Scientist: The target is a PilZ domain protein from Planctomycetes bacterium Pan216: MPDHCDHSEHQRGPTRLLFKPKGGEKRRQAERITTRRSVLLRIGDDTHHVSLLDLSPTGSRVLNNAQLPIETRVVIDLLPEITLDATIRWCKTDVDGFQLGVHFDEPLAFETVWKVRAHRD

The starting nanobody, numbered sequentially, is: EVQLVESGGGLVQPGGSLRLSCAASGRTFGIQEMGWFRQAPGKGRELVASISRDSSFIYYPDSVEGRFTISRDNAKRMVYLQMNSLRAEDTAVYYCAAVYREPGEPEEHYWGQGTQVTVSS

Computed backbone of the complex, before any changes:
Amino acid sequence: MPDHCDHSEHQRGPTRLLFKPKGGEKRRQAERITTRRSVLLRIGDDTHHVSLLDLSPTGSRVLNNAQLPIETRVVIDLLPEITLDATIRWCKTDVDGFQLGVHFDEPLAFETVWKVRAHRD
Amino acid sequence: EVQLVESGGGLVQPGGSLRLSCAASGRTFGIQEMGWFRQAPGKGRELVASISRDSSFIYYPDSVEGRFTISRDNAKRMVYLQMNSLRAEDTAVYYCAAVYREPGEPEEHYWGQGTQVTVSS
């Protein structure tokens, strides 16, 4: 793969602790649901499992173990029934691999965005 | 890290009004979009309102548009749902939800424990 990712300086956060409440502040009634979900990123016949890092109507940020060139055409499966054509707009080095900026060809409705966010396996 | 506490639920007659509040505490600087969901017995959670961080984008599904109004006050760490012209089918537990982001980290989703709204004569 071509080297199209920007290097970034990175303070490592405790990513594995995102699913475990820190003491003292798990009061009461808030509940952390999920922060990293595996979704599928397809390039032609190749399929990559990527971690969904964030989601908006116009795109998402994902973590992949390999970089991809900017402007690569992809298909992203956010849920089995939600499949989108998209383009890689940026790539940045991360301590756990490569963060990819994914821009959707057509924006999602907000209810669909929240359906994906609220989904539990 | 983030706590969400809903209040303002109760019993109301059809045609009545209620105002729900959601107080956020903890690491609130990273809170982005917020929303209200509801869940009637035996049904899945349904989005009823969503609001962006700066209130520039607001969404309602058809079932509540024109009757419900979401707003937020970031200085007070509050989000509100004004519910007017209430109907029996609005009976549900109402949950506040928040999307949390920090640069370089996966987004997190937080949920409150819910407040009961019952619309009954």
């Amino acid at each position: 793969m071509p080297d199209h990712c920007d290097h970034s300086e990175h303070q490592r956060g405790p990513t594995r602790l995102l699913f475990k409440p820190k003491g003292g502040e798990k009061r009461r009634q808030a509940e952390r649901i999920t922060t990293r979900r595996s979704v599928l990123l397809r390039i032609g016949d190749d399929t990559h499992h990527v971690s969904l890092l964030d989601l908006s109507p116009t795109g998402s940020r994902v973590l992949n173990n390999a970089q991809l060139p900017i402007e690569t055409r992809v298909v992203i499966d956010l849920l089995p029934e939600i499949t989108l054509d998209a383009t890689i707009r940026w790539c940045k080095t991360d301590v756990d691999g490569f963060q990819l900026g994914v821009h959707f060809d057509e924006p999602l409705a907000f209810e669909t965005v929240w359906k994906v966010r609220a989904h539990r396996d | 890290e983030v706590q969400l506490v809903e209040s303002g639920g109760g019993l109301v007659q059809p045609g009545g009004s209620l105002r729900l509040s959601c107080a956020a505490s903890g690491r609130t600087f990273g809170i982005q979009e917020m929303g209200w969901f509801r869940q009637a017995p035996g049904k899945g959670r349904e989005l009823v309102a969503s609001i962006s961080r700066d209130s520039s984008f607001i969404y309602y599904p058809d079932s509540v548009e024109g009757r419900f109004t979401i707003s937020r006050d970031n200085a007070k760490r509050m989000v509100y749902l004004q519910m007017n012209s209430l109907r029996a089918e609005d009976t549900a537990v109402y949950y506040c939800a928040a999307v949390y982001r920090e640069p370089g980290e996966p987004e997190e989703h937080y949920w409150g424990q819910g407040t009961q709204v019952t619309v009954s004569s």

Colleague: All structures and binding outcomes here are computed predictions, not measurements.

Scientist: What happens to binding with Pro103 to Glu in the binder's CDR3?

Colleague: It's predicted to stay roughly unchanged. Proline has no steady contact, and glutamate only grazes target Arg12. We keep the starting design.

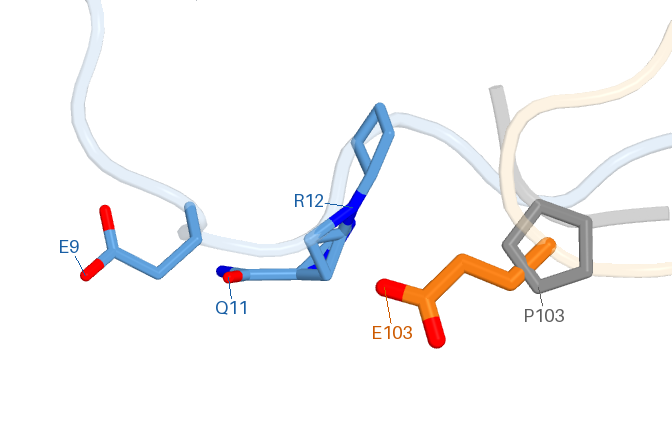
Pro103 to Glu near target Arg12, with the old side chain gray, the new one orange and target residues blue. The close-ups each come from a single predicted structure, whose polar contacts are dashed; a bond that most other predictions lack is treated as absent in the text.

Scientist: Are Gly104 to Asn and Glu105 to Ala, both in CDR3, favourable together?

Colleague: They're neutral in the prediction, so neither stays. The pose shifts and position 104 loses its backbone hydrogen bond to target Gln99. Position 105 still bonds to target Arg61 through its backbone, which needs no glutamate.

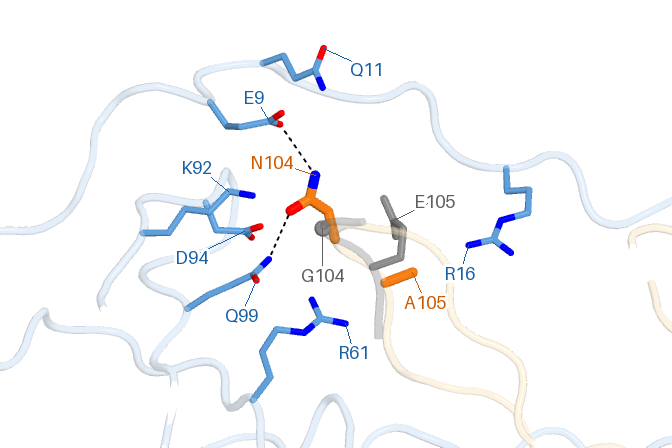
Gly104 to Asn and Glu105 to Ala near target Arg61, Lys92 and Gln99.

Scientist: Do we gain affinity from Tyr59 to His in CDR2, with Pro103 to Glu and His109 to Leu in CDR3?

Colleague: Yes, predicted affinity improves, and this becomes the current lead. His59 preserves tyrosine's packing against target Phe110 and Glu111 and its hydrogen bond to Glu111, while Glu103 makes no lasting contact. Leu109 gives up a hydrogen bond to the target's Arg117 backbone but extends its packing to target Trp114 and Ala118. That hydrophobic contact may help, though the mutations share the credit.

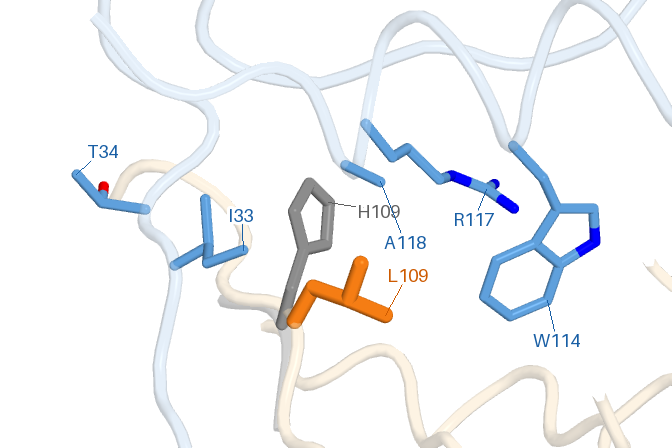
His109 to Leu among target Ile33, Trp114, Arg117 and Ala118.

Scientist: Is Ala97 to Phe, at the base of CDR3, favourable or unfavourable?

Colleague: Unfavourable by prediction, so alanine stays. Its methyl group rests against target Trp114, and the mutant has no reliable pose. There's probably no room for a ring.

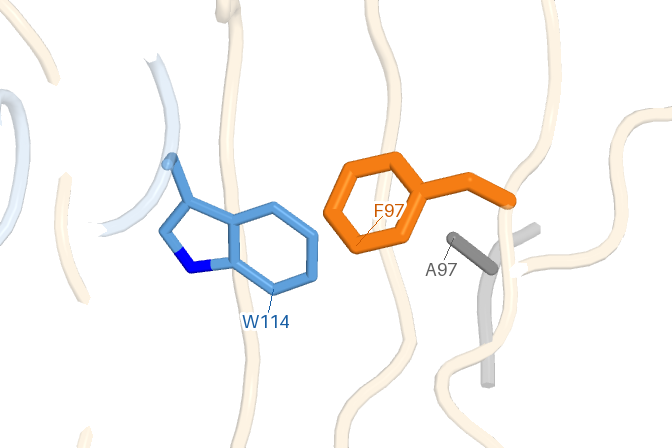
Ala97 to Phe beside target Trp114.

Scientist: If CDR3 carried Arg101 to Gln, would binding get stronger?

Colleague: No, modelled binding stays about the same, and we keep arginine. Glutamine removes a positive charge near target Arg117 and packs and hydrogen-bonds with target Asp54. But binder Glu107 loses a hydrogen bond to target Thr35, perhaps cancelling the benefit.

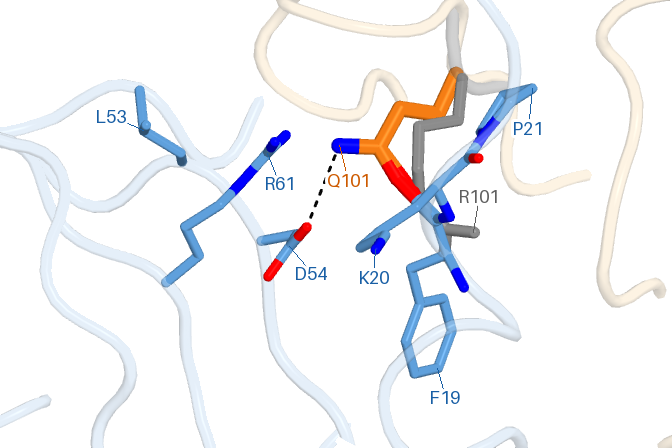
Arg101 to Gln near target Leu53, Asp54 and Arg61, with the old binder laid onto the new pose.

Scientist: True or false: Glu33 to Tyr in CDR1, with Glu107 to Met in CDR3, would favour binding.

Colleague: False; predicted binding is far worse, with no dependable pose, so both are dropped. Each glutamate forms a salt bridge with target Arg117, and Glu107 also hydrogen-bonds to target Thr35. Removing both negative charges probably leaves that arginine poorly paired, though either mutation could dominate.

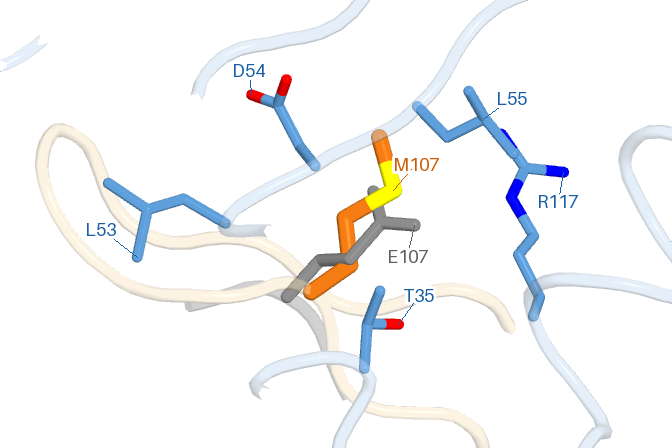
Glu107 to Met, laid onto the earlier pose near target Thr35, Asp54 and Arg117.

Scientist: What happens if we go with Glu105 to Gly in CDR3?

Colleague: Predicted binding improves, giving a new lead. The backbone bond to target Arg61 survives, binder Gly104 adds another, and binder Arg101 no longer sits close to target Arg117. Since alanine here brought no gain in the earlier double mutant, glycine's flexibility may be what lets the loop settle.

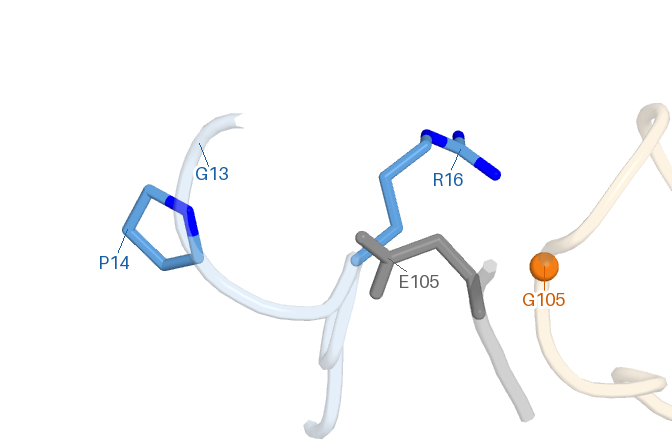
Glu105 to Gly near target Gly13, Pro14 and Arg16.

Scientist: Would Glu102 to Tyr with Tyr110 to Ser, both in CDR3, be a favourable change?

Colleague: No, it's predicted to be unfavourable, and we keep neither. Position 102 loses its salt bridge to target Arg16, and serine hardly reaches target Arg32, which Tyr110 lies against. Binder Trp111 also loses its backbone pairing with target Glu31. Any of these losses could contribute.

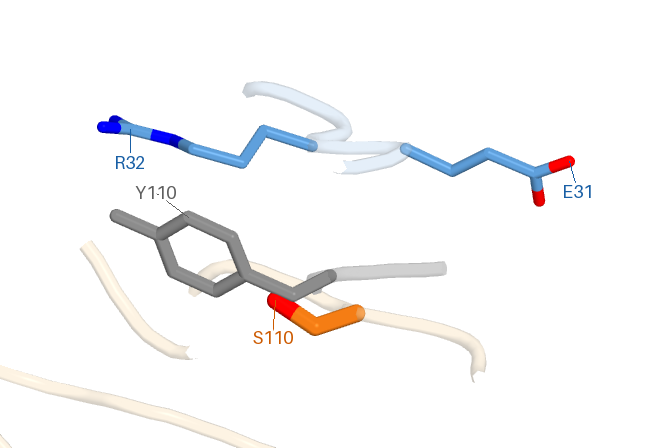
Tyr110 to Ser beside target Glu31 and Arg32.

Scientist: Is Leu109 to Ile in CDR3 a gain-of-affinity mutation?

Colleague: No, it reduces predicted affinity, so leucine stays. Isoleucine keeps the backbone pairing with target Ile33 and the packing against target Trp114 and Arg117, but misses Ala118. Branching right next to the backbone may fit poorly here.

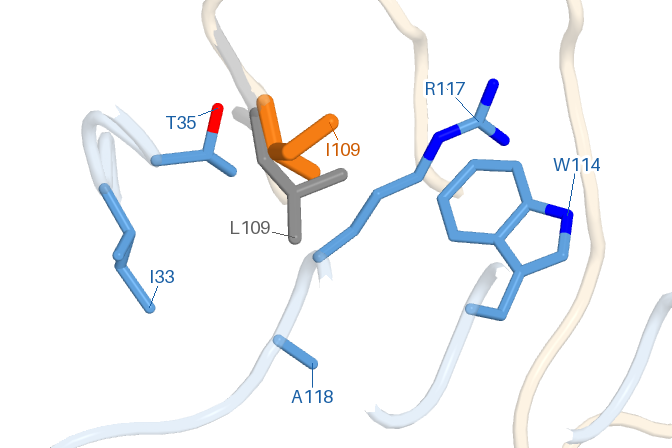
Leu109 to Ile among target Ile33, Trp114, Arg117 and Ala118.

Scientist: Favourable or unfavourable: Ser50 to Val in CDR2, with Glu108 to His in CDR3?

Colleague: Neither; the prediction looks neutral, and the lead stands. Valine touches target Trp114 just as serine does. Histidine packs against target Arg32 where glutamate has only glancing contacts, but binder Leu47 loses its contact with Trp114.

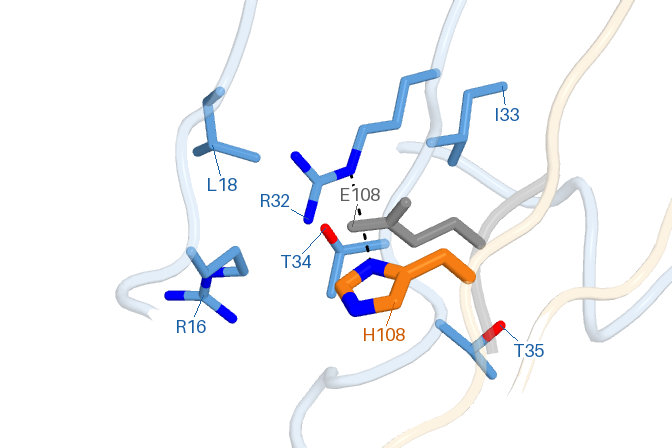
Glu108 to His near target Arg32, Ile33 and Thr35.

Scientist: Would binding strengthen with Ser50 to Ile in CDR2 and Arg101 to Met in CDR3?

Colleague: Yes, it's expected to strengthen, and both join the lead. Isoleucine spans target Phe110 and Trp114, whereas serine and valine reach only Trp114, so a longer hydrophobic side chain seems to suit these rings. Methionine packs against target Asp54, which arginine only brushes in the preceding lead. Their contributions can't be separated.

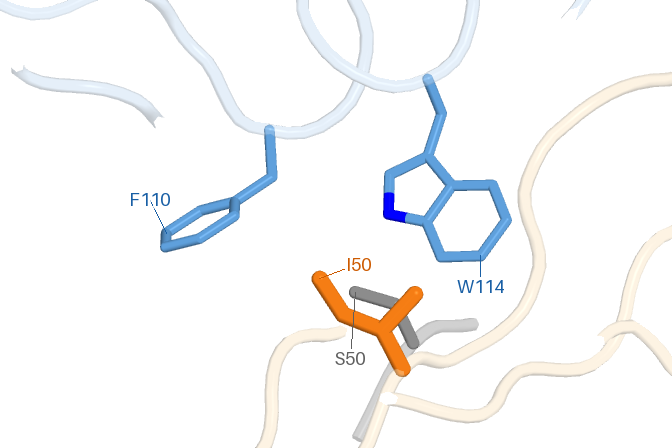
Ser50 to Ile beside target Phe110 and Trp114.

Scientist: True or false: Met34 to Val in CDR1, with Phe57 to Val in CDR2, would favour binding.

Colleague: True in the model, and both carry forward. Val57 packs against target Phe110 as phenylalanine did, Val34 just grazes target Trp114 where methionine had no steady contact, and binder Pro106 regains contact with target Leu53. These small differences don't clearly explain the gain.

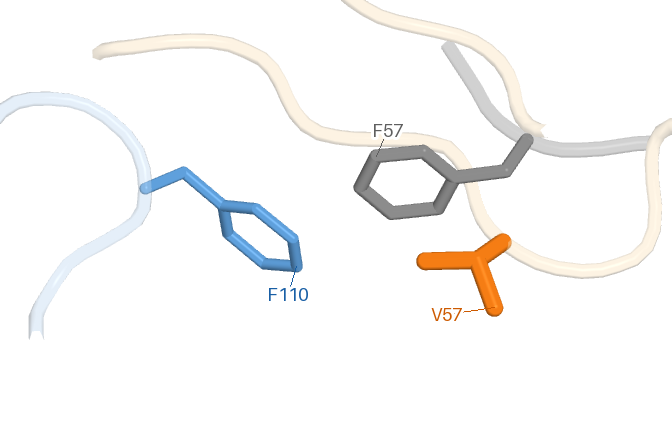
Phe57 to Val beside target Phe110.

Scientist: What does Gly35 to Trp in CDR1 do to binding?

Colleague: Predicted binding gets much weaker, so glycine stays. It sits just within reach of target Trp114, and no convincing pose emerges for the mutant. The added bulk probably takes space the target's ring needs.

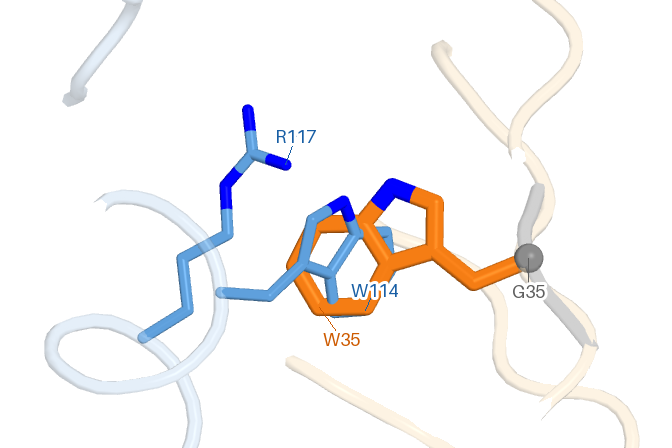
Gly35 to Trp, laid onto the earlier pose near target Trp114 and Arg117.

Scientist: Could you say whether Leu109 to Asn in CDR3 is favourable?

Colleague: Yes, it's predicted to be favourable and becomes the current lead. Asparagine still packs against target Trp114 and Arg117, restores backbone pairing with target Ile33, and hydrogen-bonds to the backbones of Ile33 and Arg117. Like isoleucine it misses target Ala118, so that contact seems dispensable. A small amide probably suits this spot by satisfying backbone groups that leucine and isoleucine side chains cannot. Binder Gln3 and Val5 also gain contact with target Arg28.

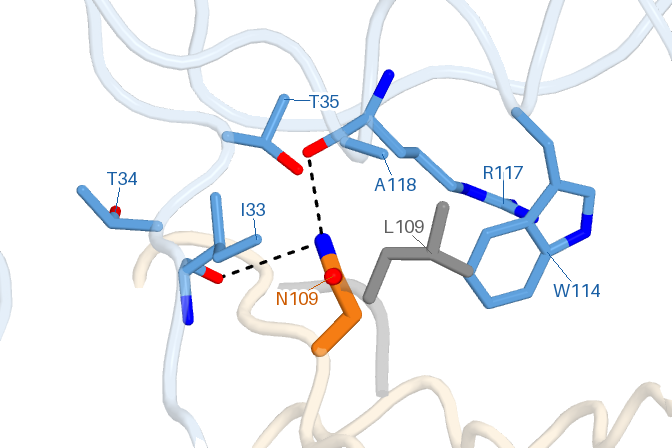
Leu109 to Asn among target Ile33, Trp114, Arg117 and Ala118.

Scientist: Does Ala97 to Asn in CDR3 raise affinity?

Colleague: No, predicted affinity falls sharply, and we keep alanine. The pose shifts, and asparagine scarcely meets target Trp114, where alanine packs. Taken with phenylalanine, this suggests the site needs something small.

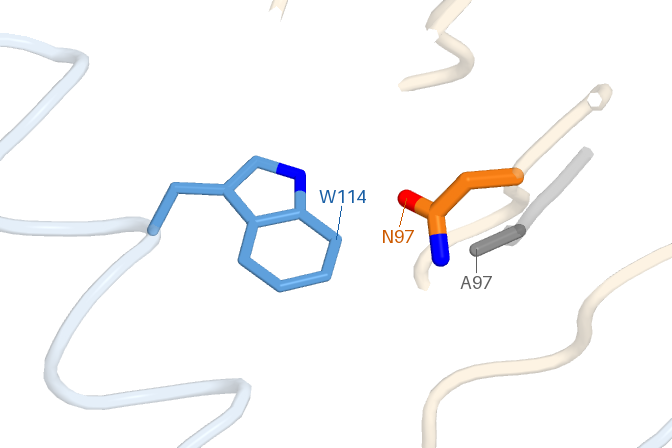
Ala97 to Asn beside target Trp114.

Scientist: Are Gly104 to Leu, Pro106 to Ile and Glu107 to Thr, all in CDR3, favourable or unfavourable?

Colleague: Strongly unfavourable in the prediction, with no credible pose, so none stays. In the lead, Gly104 bonds to target Arg61, Pro106 packs against target Arg36, and Glu107 pairs its backbone with target Thr35 and Leu53 while bridging to Arg117. Losing that charge and reshaping the loop could both hurt.

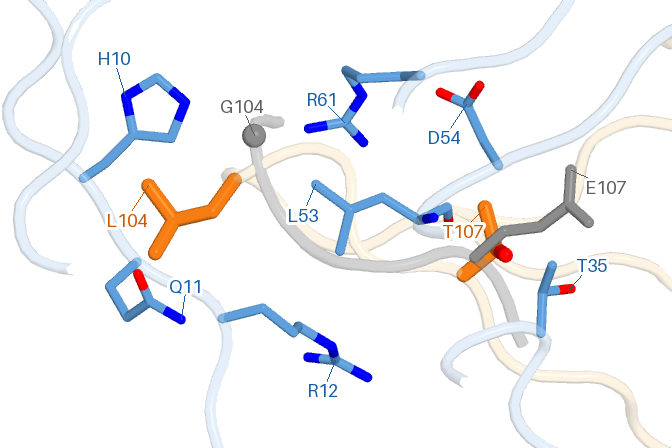
Gly104 to Leu and Glu107 to Thr, laid onto the earlier pose near target Thr35, Leu53, Asp54 and Arg61.

Scientist: If CDR3 carried Gly105 to Tyr, would binding get stronger?

Colleague: No, it's predicted to weaken greatly, so glycine stays. Tyrosine packs against target Thr15 and Arg16, but the backbone bond to target Arg61 disappears and the pose shifts. The ring probably pulls the loop out of place.

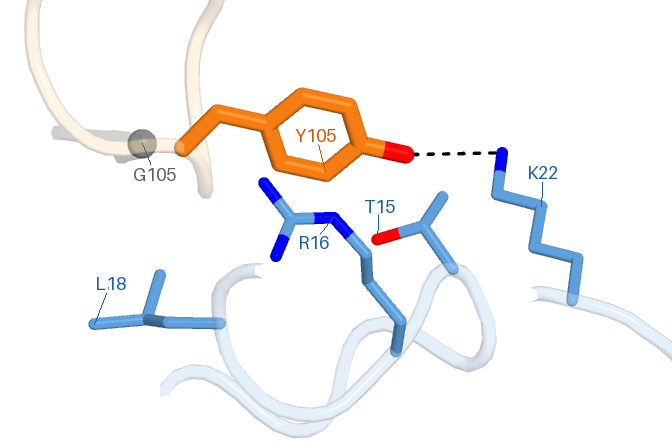
Gly105 to Tyr near target Thr15 and Arg16, with the old binder laid onto the new pose.

Scientist: Which design comes out best overall?

Colleague: The lead that gained Asn109, which also carries Val34, Ile50, Val57, His59, Met101, Glu103 and Gly105. It has a confidently modelled interface and far better predicted binding than the start: EVQLVESGGGLVQPGGSLRLSCAASGRTFGIQEVGWFRQAPGKGRELVAIISRDSSVIHYPDSVEGRFTISRDNAKRMVYLQMNSLRAEDTAVYYCAAVYMEEGGPEENYWGQGTQVTVSS

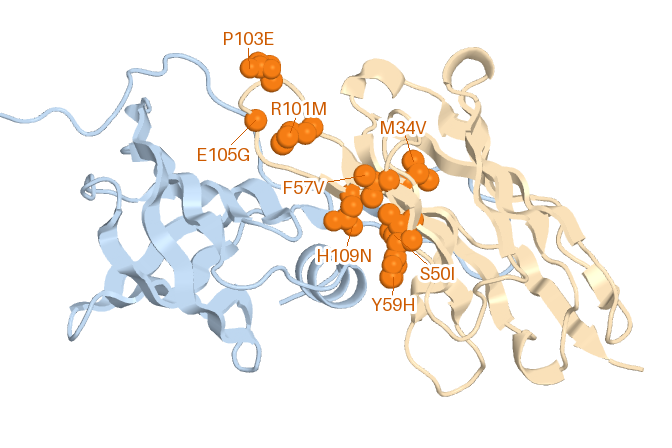
The final complex, with the target pale blue, the binder pale orange and side chains that differ from the start as orange spheres.

Scientist: What does this target want from a binder?

Colleague: The predictions favour hydrophobic packing around the target's helical Phe110 and Trp114, supplied by binder Phe37, Leu47, Ile50, Val57 and Val99, with His59 bonding to target Glu111. They favour keeping binder Gly35 and Ala97 small beside Trp114, and keeping the acidic pair Glu33 and Glu107 against target Arg117.

In CDR3, they favour glycines at 104 and 105 presenting their backbones to target Arg61, and a small amide at 109 linking the target's strand and helix. Binder Glu107, Asn109 and Trp111 pair backbone to backbone with the target, while Tyr110 lies against target Arg32. They disfavour bulk at binder positions 35, 97 and 105, isoleucine at 109, and removing both acidic partners of target Arg117.